The target is PilH, a bacterial response regulator involved in twitching motility. The site is a largely helical surface, with a strand and several loops alongside.

Target sequence: MAAIHTVLIADDSDTQLLHLKSILEAAGYQTITANSGNEAISLSQTLSPDAIMLDIVMEDGDGYKACRTIKKNPETINTPIIMVSSKSNPVDKQWARQLGATDYIVKPYENSEVLEKLQAI

The binder is an antibody Fv, starting from: VH: QVQLVQSGAEVKKPGSSVKVSCKASGGTFSNYAISWVRQAPGQGLEYLGEVIPIYDVTNYNKKFKGRVTITADKSTSTAYMELSSLRSEDTAVYYCARHGISDSGKIIGFAYWGQGTMVTVSS VL: DVVMTQSPLSLPVTLGQPASISCRSSQSRGASQLPLGLNWFQQRPGQSPRRLIYKASNRASGVPDRFSGSGSGTDFTLKISRVEAEDVGVYYCMQLVRQPRTFGQGTKLEIK

A model of the two together, with the target as the first chain:
């Protein structure tokens, strides 16, 4: 059983990315940052994070595509992925789960919600 | 054992294009990024970009202003790098490189390198 | 782009003596992630690059134990405890924590 220490976070908004980074690092996690879905896919393969958090809406492709891609690759299929989205309806959450996402966080979120989701892995 | 074998040397005129191949053997091809790196004579290493063949996902170094196209053919386990609008400054040895797996089963970058392909751009 | 700066660029060393090569990253914000993707490569004359160190301090398979890597923040070091004739070549650091990947300028190691 592997403890979560290193978390890849992906968001094309620098402001939102830095906010999530500050939450995770204050809790003792090490972060890897990506500004696009394609960068997140590349870094997940290169740096082997223990968990991934993907914003769904990104300029160069969406987080659903990145999640599907990471989960289809045998080398990264087992890495837990938490989706982050302003969409809260059950259909969106179910779709994320069908793509292989481990969990889902709805924006706006509390700091504790982020940490609880990572700890639940 | 993983081996990367590249196509032979090329001599090209300014303004033309070159396409270098990188054939992988001895392991799984499609799961790992294939990266391209070049080295001008007497100079350092410069990253061009990558492709992850299983999903044809690419990342490019924007310094090349869209002149680089990287593709993969899974059926032949071969990656390609095409550089267009060649200039004399593009004279270099072009390498392909692939990720590997550590003893702990984690992906580690740039573990295997091709032998290099010399591309000379001259009038 | 993240700039990687090596020092020295030329390193003449007496056979059997130690050698040390420095690599500094321009990435100060989020520097704690650099060790996750800080690699060192050796390029012997006429050969392709060869990975020596990955994740700042892990020796790649088949690399002699006289090679070691260390560092934190933005500053990293490759050390060779006792230089041998076969160590002649150019050494590059590389960061893989951001796209595009970037290399240092290279350090040419020569025997005096």
């Amino acid at each position: 059983m592997a403890a979560i220490h290193t978390v890849l976070i992906a968001d094309d908004s620098d402001t939102q990315l830095l906010h999530l980074k500050s939450i995770l690092e204050a809790a003792g996690y090490q972060t890897i940052t990506a500004n696009s879905g394609n960068e997140a896919i590349s870094l997940s393969q290169t740096l082997s994070p223990d968990a991934i958090m993907l914003d769904i809406v990104m300029e160069d492709g969406d987080g659903y595509k990145a999640c599907r891609t990471i989960k289809k690759n045998p080398e990264t299929i087992n890495t837990p992925i938490i989706m982050v989205s302003s969409k809260s309806n059950p259909v969106d959450k179910q779709w994320a789960r069908q793509l292989g996402a481990t969990d889902y966080i709805v924006k706006p979120y509390e700091n504790s919600e982020v940490l609880e989701k990572l700890q639940a892995i | 054992q993983v081996q990367l074998v590249q196509s032979g040397a090329e001599v090209k005129k300014p303004g033309s294009s070159v396409k270098v191949s990188c054939k992988a053997s001895g392991g799984t091809f499609s799961n790992y990024a294939i990266s391209w790196v070049r080295q001008a004579p007497g100079q350092g290493l410069e990253y061009l970009g990558e492709v992850i063949p299983i999903y044809d996902v690419t990342n490019y170094n924007k310094k090349f202003k869209g002149r680089v196209t990287i593709t993969a053919d899974k059926s032949t386990s071969t990656a390609y790098m095409e550089l267009s609008s060649l200039r004399s400054e593009d004279t270099a040895v072009y390498y392909c490189a692939r990720h590997g797996i550590s003893d702990s089963g984690k992906i580690i970058g740039f573990a295997y390198w091709g032998q290099g392909t010399m591309v000379t751009v001259s009038s | 782009d993240v700039v990687m700066t090596q020092s020295p660029l030329s390193l003449p060393v007496t056979l059997g003596q130690p050698a040390s090569i420095s690599c500094r990253s321009s990435q100060s914000r989020g520097a704690s992630q650099l060790p996750l993707g800080l690699n060192w490569f050796q390029q012997r004359p006429g050969q392709s690059p060869r990975r020596l160190i990955y994740k700042a301090s892990n020796r790649a398979s088949g690399v002699p134990d006289r090679f070691s890597g260390s560092g934190s923040g933005t500053d990293f070091t490759l050390k060779i405890s006792r230089v041998e004739a076969e160590d002649v070549g150019v050494y590059y650091c590389m960061q893989l924590v951001r796209q595009p990947r970037t290399f240092g300028q290279g350090t040419k190691l020569e025997i005096k």

Antibody residues are marked HC (heavy chain) or LC (light chain) and numbered sequentially along each chain; unmarked residues belong to PilH. All structures and effects on binding described here come from computation, and none has been measured. Each step makes a mutation in the template, meaning the best design so far.

The first step is HC Gly109→Pro in CDR-H3, where the glycine has no steady contact with PilH. The modelled interface improves greatly, and the proline joins the template. It only grazes Thr46, but HC Asn59 and LC Arg98 gain hydrogen bonds to the backbones of Glu39 and Thr33, respectively. With so little direct contact, the likely benefit is in loop shape: glycine is very flexible, and proline may hold the loop in a conformation that suits the site.

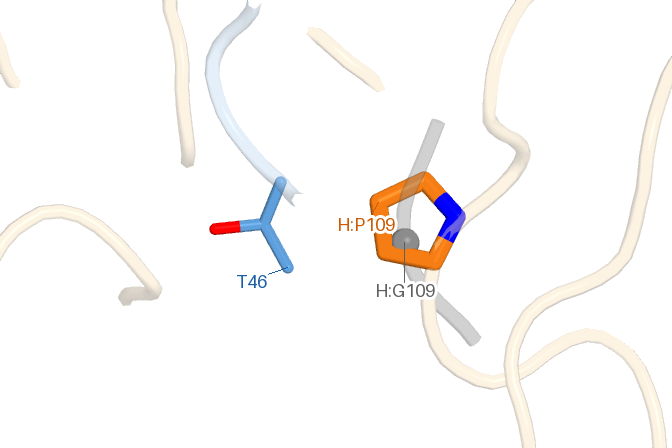
HC Gly109→Pro beside Thr46, with the old residue in gray, the new one in orange and the target in blue. Only one of the repeated predictions is pictured each time, with dashes for its possible hydrogen bonds; the description keeps to bonds found in a majority of the models.

Next comes HC Ala33→Asn in CDR-H1. The alanine hydrogen-bonds to Gln45 through its backbone. This variant ranks far worse. Asparagine merely brushes Ser42 and Gln45, and the backbone bond is gone, which suggests that the larger side chain keeps the main chain from getting close enough.

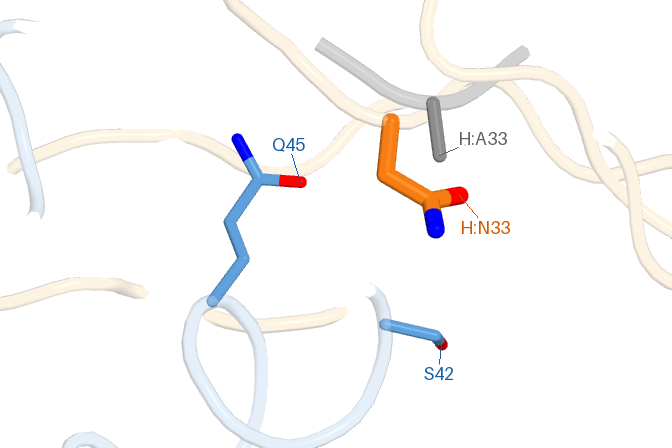
HC Ala33→Asn, shown with Ser42 and Gln45.

HC Ile107→Lys replaces a CDR-H3 side chain that lies against Gln45 and Glu75. The result is expected to be a much weaker binder. Lysine keeps both neighbours and adds a hydrogen bond to the Glu75 backbone, so its own contacts do not explain the drop. It forms no salt bridge, however, and partly burying an unpaired charge may be costly.

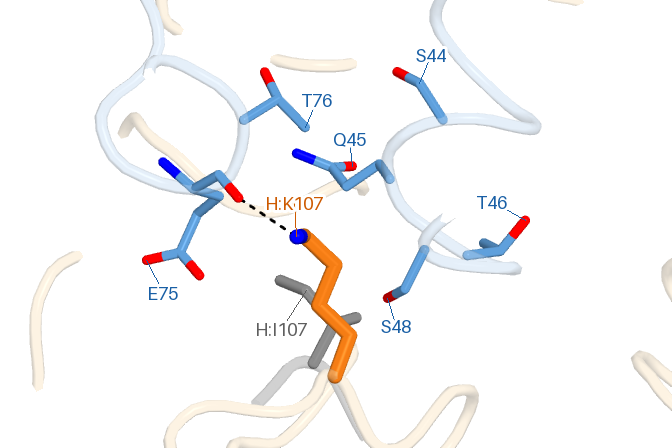
HC Ile107→Lys among target residues including Gln45, Ser48 and Glu75.

In CDR-L1, LC Leu36→Trp changes a leucine that rests on the strand residue Ile32. The modelled interface deteriorates. Tryptophan contacts Thr6 and Gln30 instead, perhaps because its broad ring cannot fit where leucine sits, and a good hydrophobic pairing is traded for more polar partners.

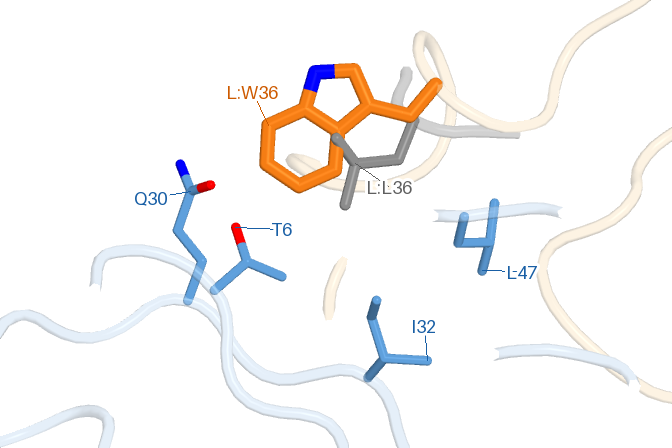
LC Leu36→Trp with Thr6, Gln30, Ile32 and Leu47.

HC Ile54→Asp puts an acid in CDR-H2, where the isoleucine has only glancing contact with Thr69 and Lys72. The ranking hardly moves, and the template keeps its isoleucine. Aspartate finds no steady partner, so simply being near a lysine appears insufficient to make the charge useful.

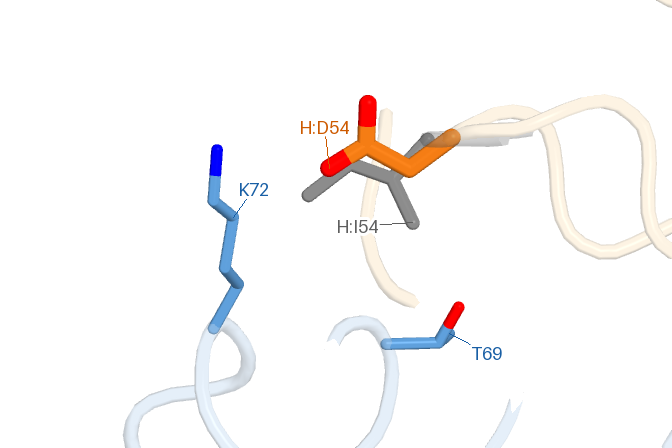
HC Ile54→Asp near Thr69 and Lys72.

Further along that loop, HC Val57→Phe enlarges a side chain that sits against Asn38 and Ile41. The mutation is expected to hurt. Phenylalanine keeps these contacts and reaches Ser42, but backbone hydrogen bonds are lost from HC Asn31 and HC Ala33 to Gln45, and from HC Thr58 to Asn38. The ring probably shifts the loops enough to outweigh its extra packing.

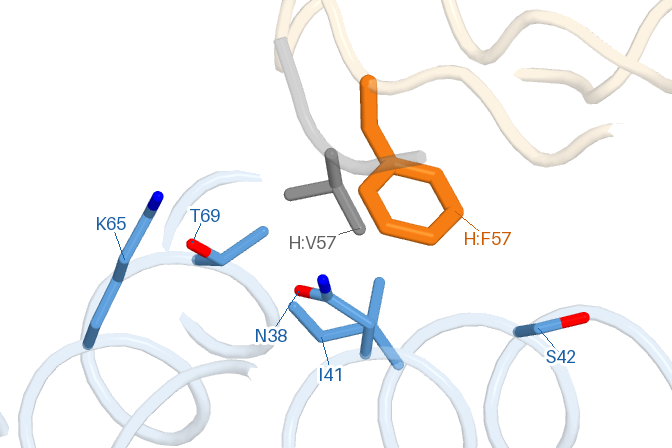
HC Val57→Phe with nearby target residues including Asn38, Ile41 and Ser42.

The next step, HC Ile52→Pro, alters a CDR-H2 residue in light contact with Ile41, Ser42 and Gln45. The modelled interface deteriorates sharply. Proline skims Gln45 and Asn73, while CDR-H1 loses its backbone bonds to Gln45 and the bond from HC Tyr32 to Glu75. A constrained backbone at this position may change how the heavy chain seats on the target.

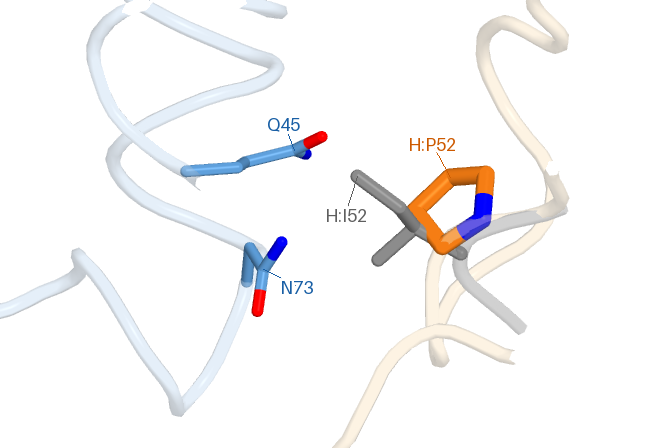
HC Ile52→Pro with Gln45 and Asn73, the old binder superimposed on the new pose.

LC Gln99→Leu lies in CDR-L3. The glutamine rests against Glu39, bonds to it through the backbone, and makes a side-chain hydrogen bond to Ser42. The variant ranks about level with the template and is not carried forward. Leucine preserves both interactions with Glu39, so this position's bond to Ser42 seems dispensable.

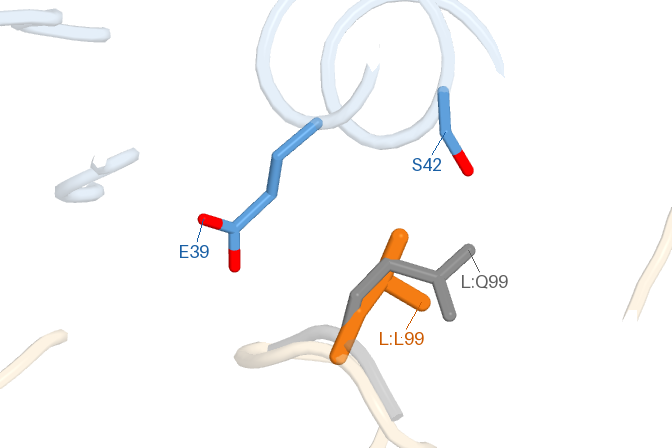
LC Gln99→Leu beside Glu39 and Ser42.

HC Glu50→Asp shortens a CDR-H2 side chain that also hydrogen-bonds to Ser42. This design ranks far worse. Aspartate carries the same charge but scarcely reaches the serine, and the bond disappears. The likely problem is length: one methylene less leaves a carboxylate at the interface without its partner.

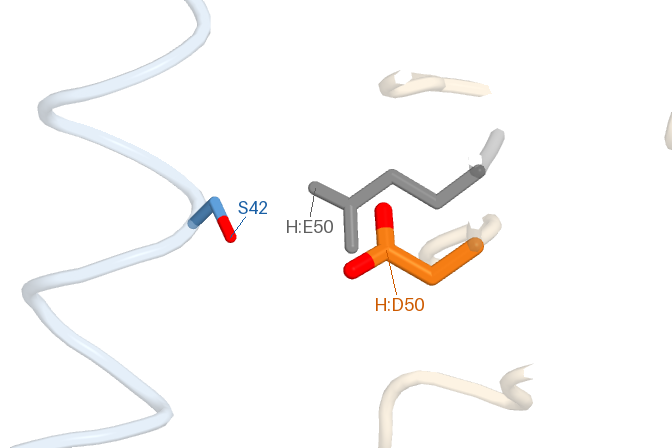
HC Glu50→Asp opposite Ser42.

LC Gln99→Arg returns to the glutamine that contacts Glu39 and Ser42. A much weaker binder is expected. Arginine forms a salt bridge with Glu39 but loses the backbone bond to it, along with the bond to Ser42. Its neighbour LC Arg98 also gives up its own salt bridge to Glu39 and its bonds to Thr33 and Asn35. Since leucine is tolerated here, the damage probably comes from disturbing this network around Glu39.

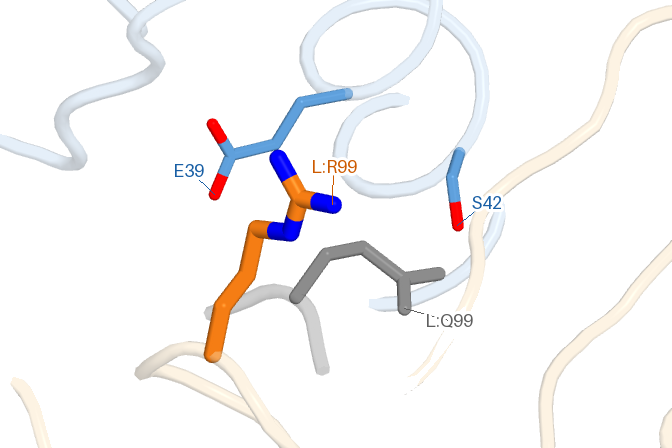
LC Gln99→Arg beside Glu39 and Ser42.

Back in CDR-L1, LC Arg29→His replaces an arginine that leans on Leu18 in the template. The modelled interface is about as good as before, and the arginine stays. Histidine makes only faint contact with Leu18 and Lys21, suggesting that the original packing contributes little.

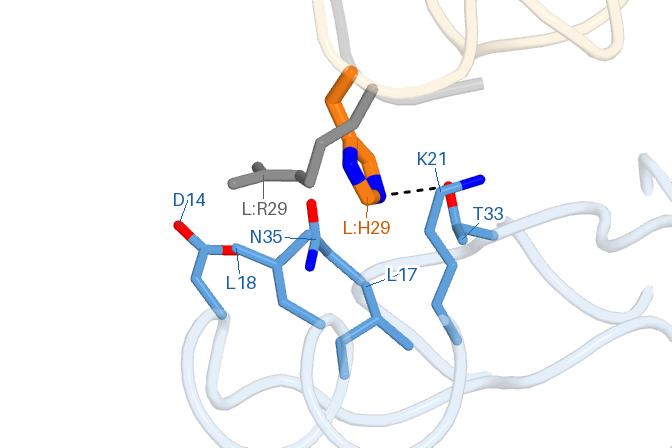
LC Arg29→His with surrounding target residues including Leu18 and Lys21.

LC Arg29→Tyr swaps the same arginine, with its Leu18 contact, for a larger ring. It is expected neither to help nor to hurt, and the template is unchanged. Tyrosine settles against Lys21 instead. With such different side chains ranking alike, this looks like a permissive position.

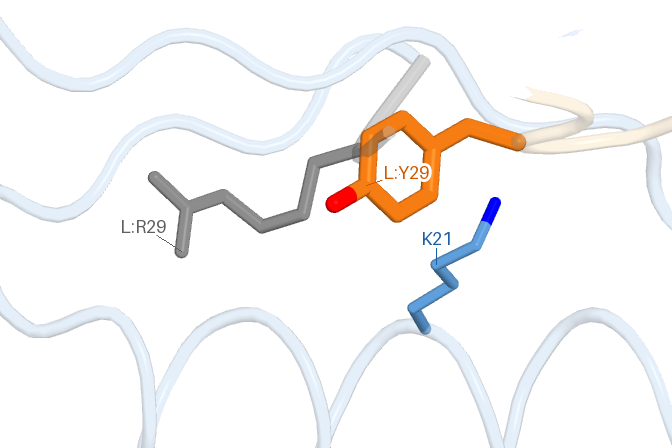
LC Arg29→Tyr with Lys21, the old binder superimposed on the new pose.

LC Arg101→Phe changes a CDR-L3 arginine that hydrogen-bonds to Ser42 and Thr46. The variant ranks better and becomes the template, with HC Pro109 retained. Phenylalanine nestles against Leu43 and Thr46, while Thr46 gains a hydrogen bond from HC His99 and contact with LC Leu96. The leucine and the threonine's methyl group offer a nonpolar patch, which plausibly suits an aromatic ring better than a charged group that must shed water to fit.

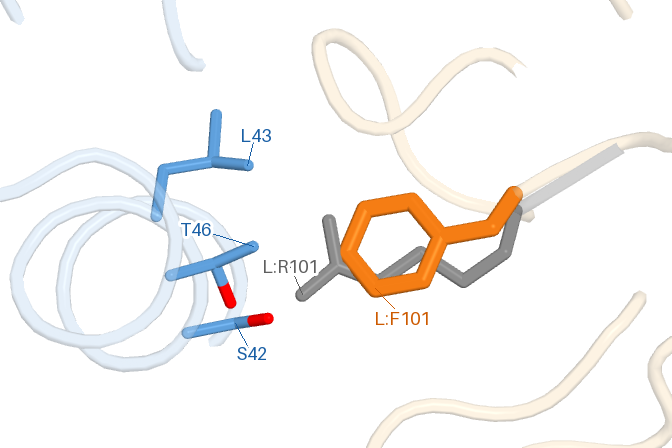
LC Arg101→Phe with Ser42, Leu43 and Thr46.

HC Tyr55→Asp replaces a CDR-H2 ring lying against Thr69 and Lys72. The result is expected to be a stronger binder, and the mutation enters the template. Aspartate keeps both contacts, hydrogen-bonds to Thr69, and forms salt bridges with Arg68 and Lys72. It seems well placed to engage this basic patch, whereas the acid tried one position earlier has no steady partner.

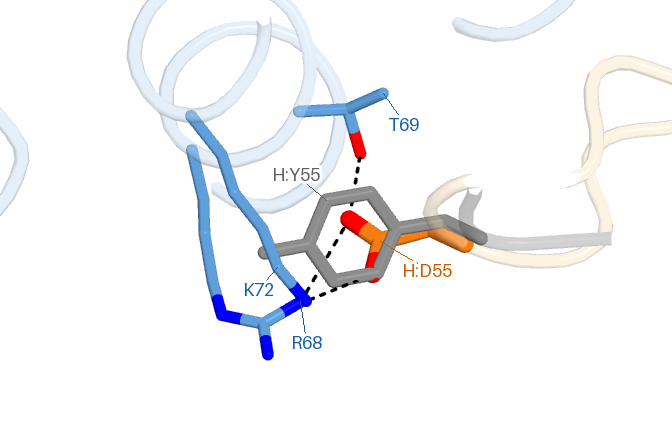
HC Tyr55→Asp with Arg68, Thr69 and Lys72.

HC Asn31→Thr alters a CDR-H1 residue that touches Asn73 and Glu75 and bonds through its backbone to Gln45 and Asn73. The ranking is essentially unchanged, so the asparagine stays. Threonine loses the Glu75 contact but retains the rest, which suggests that the backbone bonds matter more than the choice between these side chains.

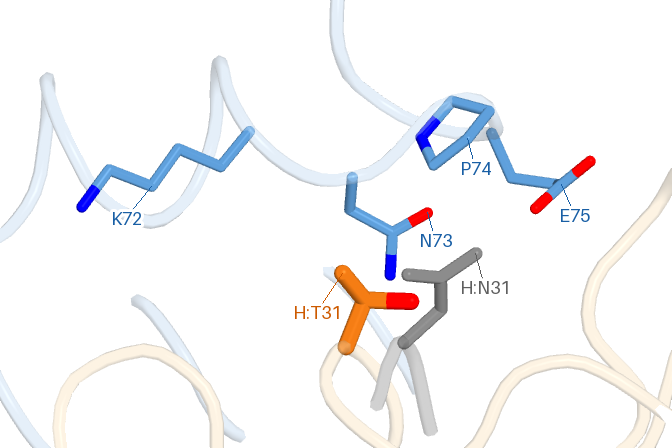
HC Asn31→Thr with Lys72, Asn73, Pro74 and Glu75.

The best design of the series carries HC Gly109→Pro + LC Arg101→Phe + HC Tyr55→Asp. It ranks far better than the start, and its interface is predicted with confidence.

Its sequence: VH: QVQLVQSGAEVKKPGSSVKVSCKASGGTFSNYAISWVRQAPGQGLEYLGEVIPIDDVTNYNKKFKGRVTITADKSTSTAYMELSSLRSEDTAVYYCARHGISDSGKIIPFAYWGQGTMVTVSS VL: DVVMTQSPLSLPVTLGQPASISCRSSQSRGASQLPLGLNWFQQRPGQSPRRLIYKASNRASGVPDRFSGSGSGTDFTLKISRVEAEDVGVYYCMQLVRQPFTFGQGTKLEIK

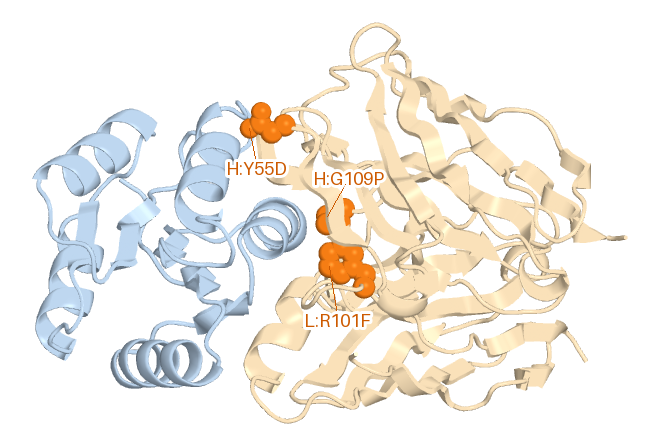
The whole final complex, with PilH in pale blue, the antibody in pale orange and the side chains that differ from the start as orange spheres.

The predictions favor a binder that closely follows the helix from Asn38 to Leu47 and matches its chemistry patch by patch. That means a glutamate at HC 50, long enough to reach Ser42, an aromatic ring at LC 101 against Leu43 and Thr46, and a proline at HC 109, which also rests on Thr46 in the best design. Beyond that helix, they favor an aspartate at HC 55 facing Arg68 and Lys72, and aliphatic side chains at HC 107, against Gln45 and Glu75, and at LC 36, on Ile32.

Backbone hydrogen bonds appear to carry much of the rest, particularly from CDR-H1 to Gln45 and from LC 99 to Glu39. The models disfavor extra bulk at HC 33, HC 57 and LC 36, proline at HC 52, and new positive charges at HC 107 or LC 99, even with a target glutamate close by. There is more freedom at LC 29, and aspartate at HC 54, threonine at HC 31 and leucine at LC 99 are all tolerated. Overall, the predictions favor side chains that suit the local surface while leaving those backbone bonds in place.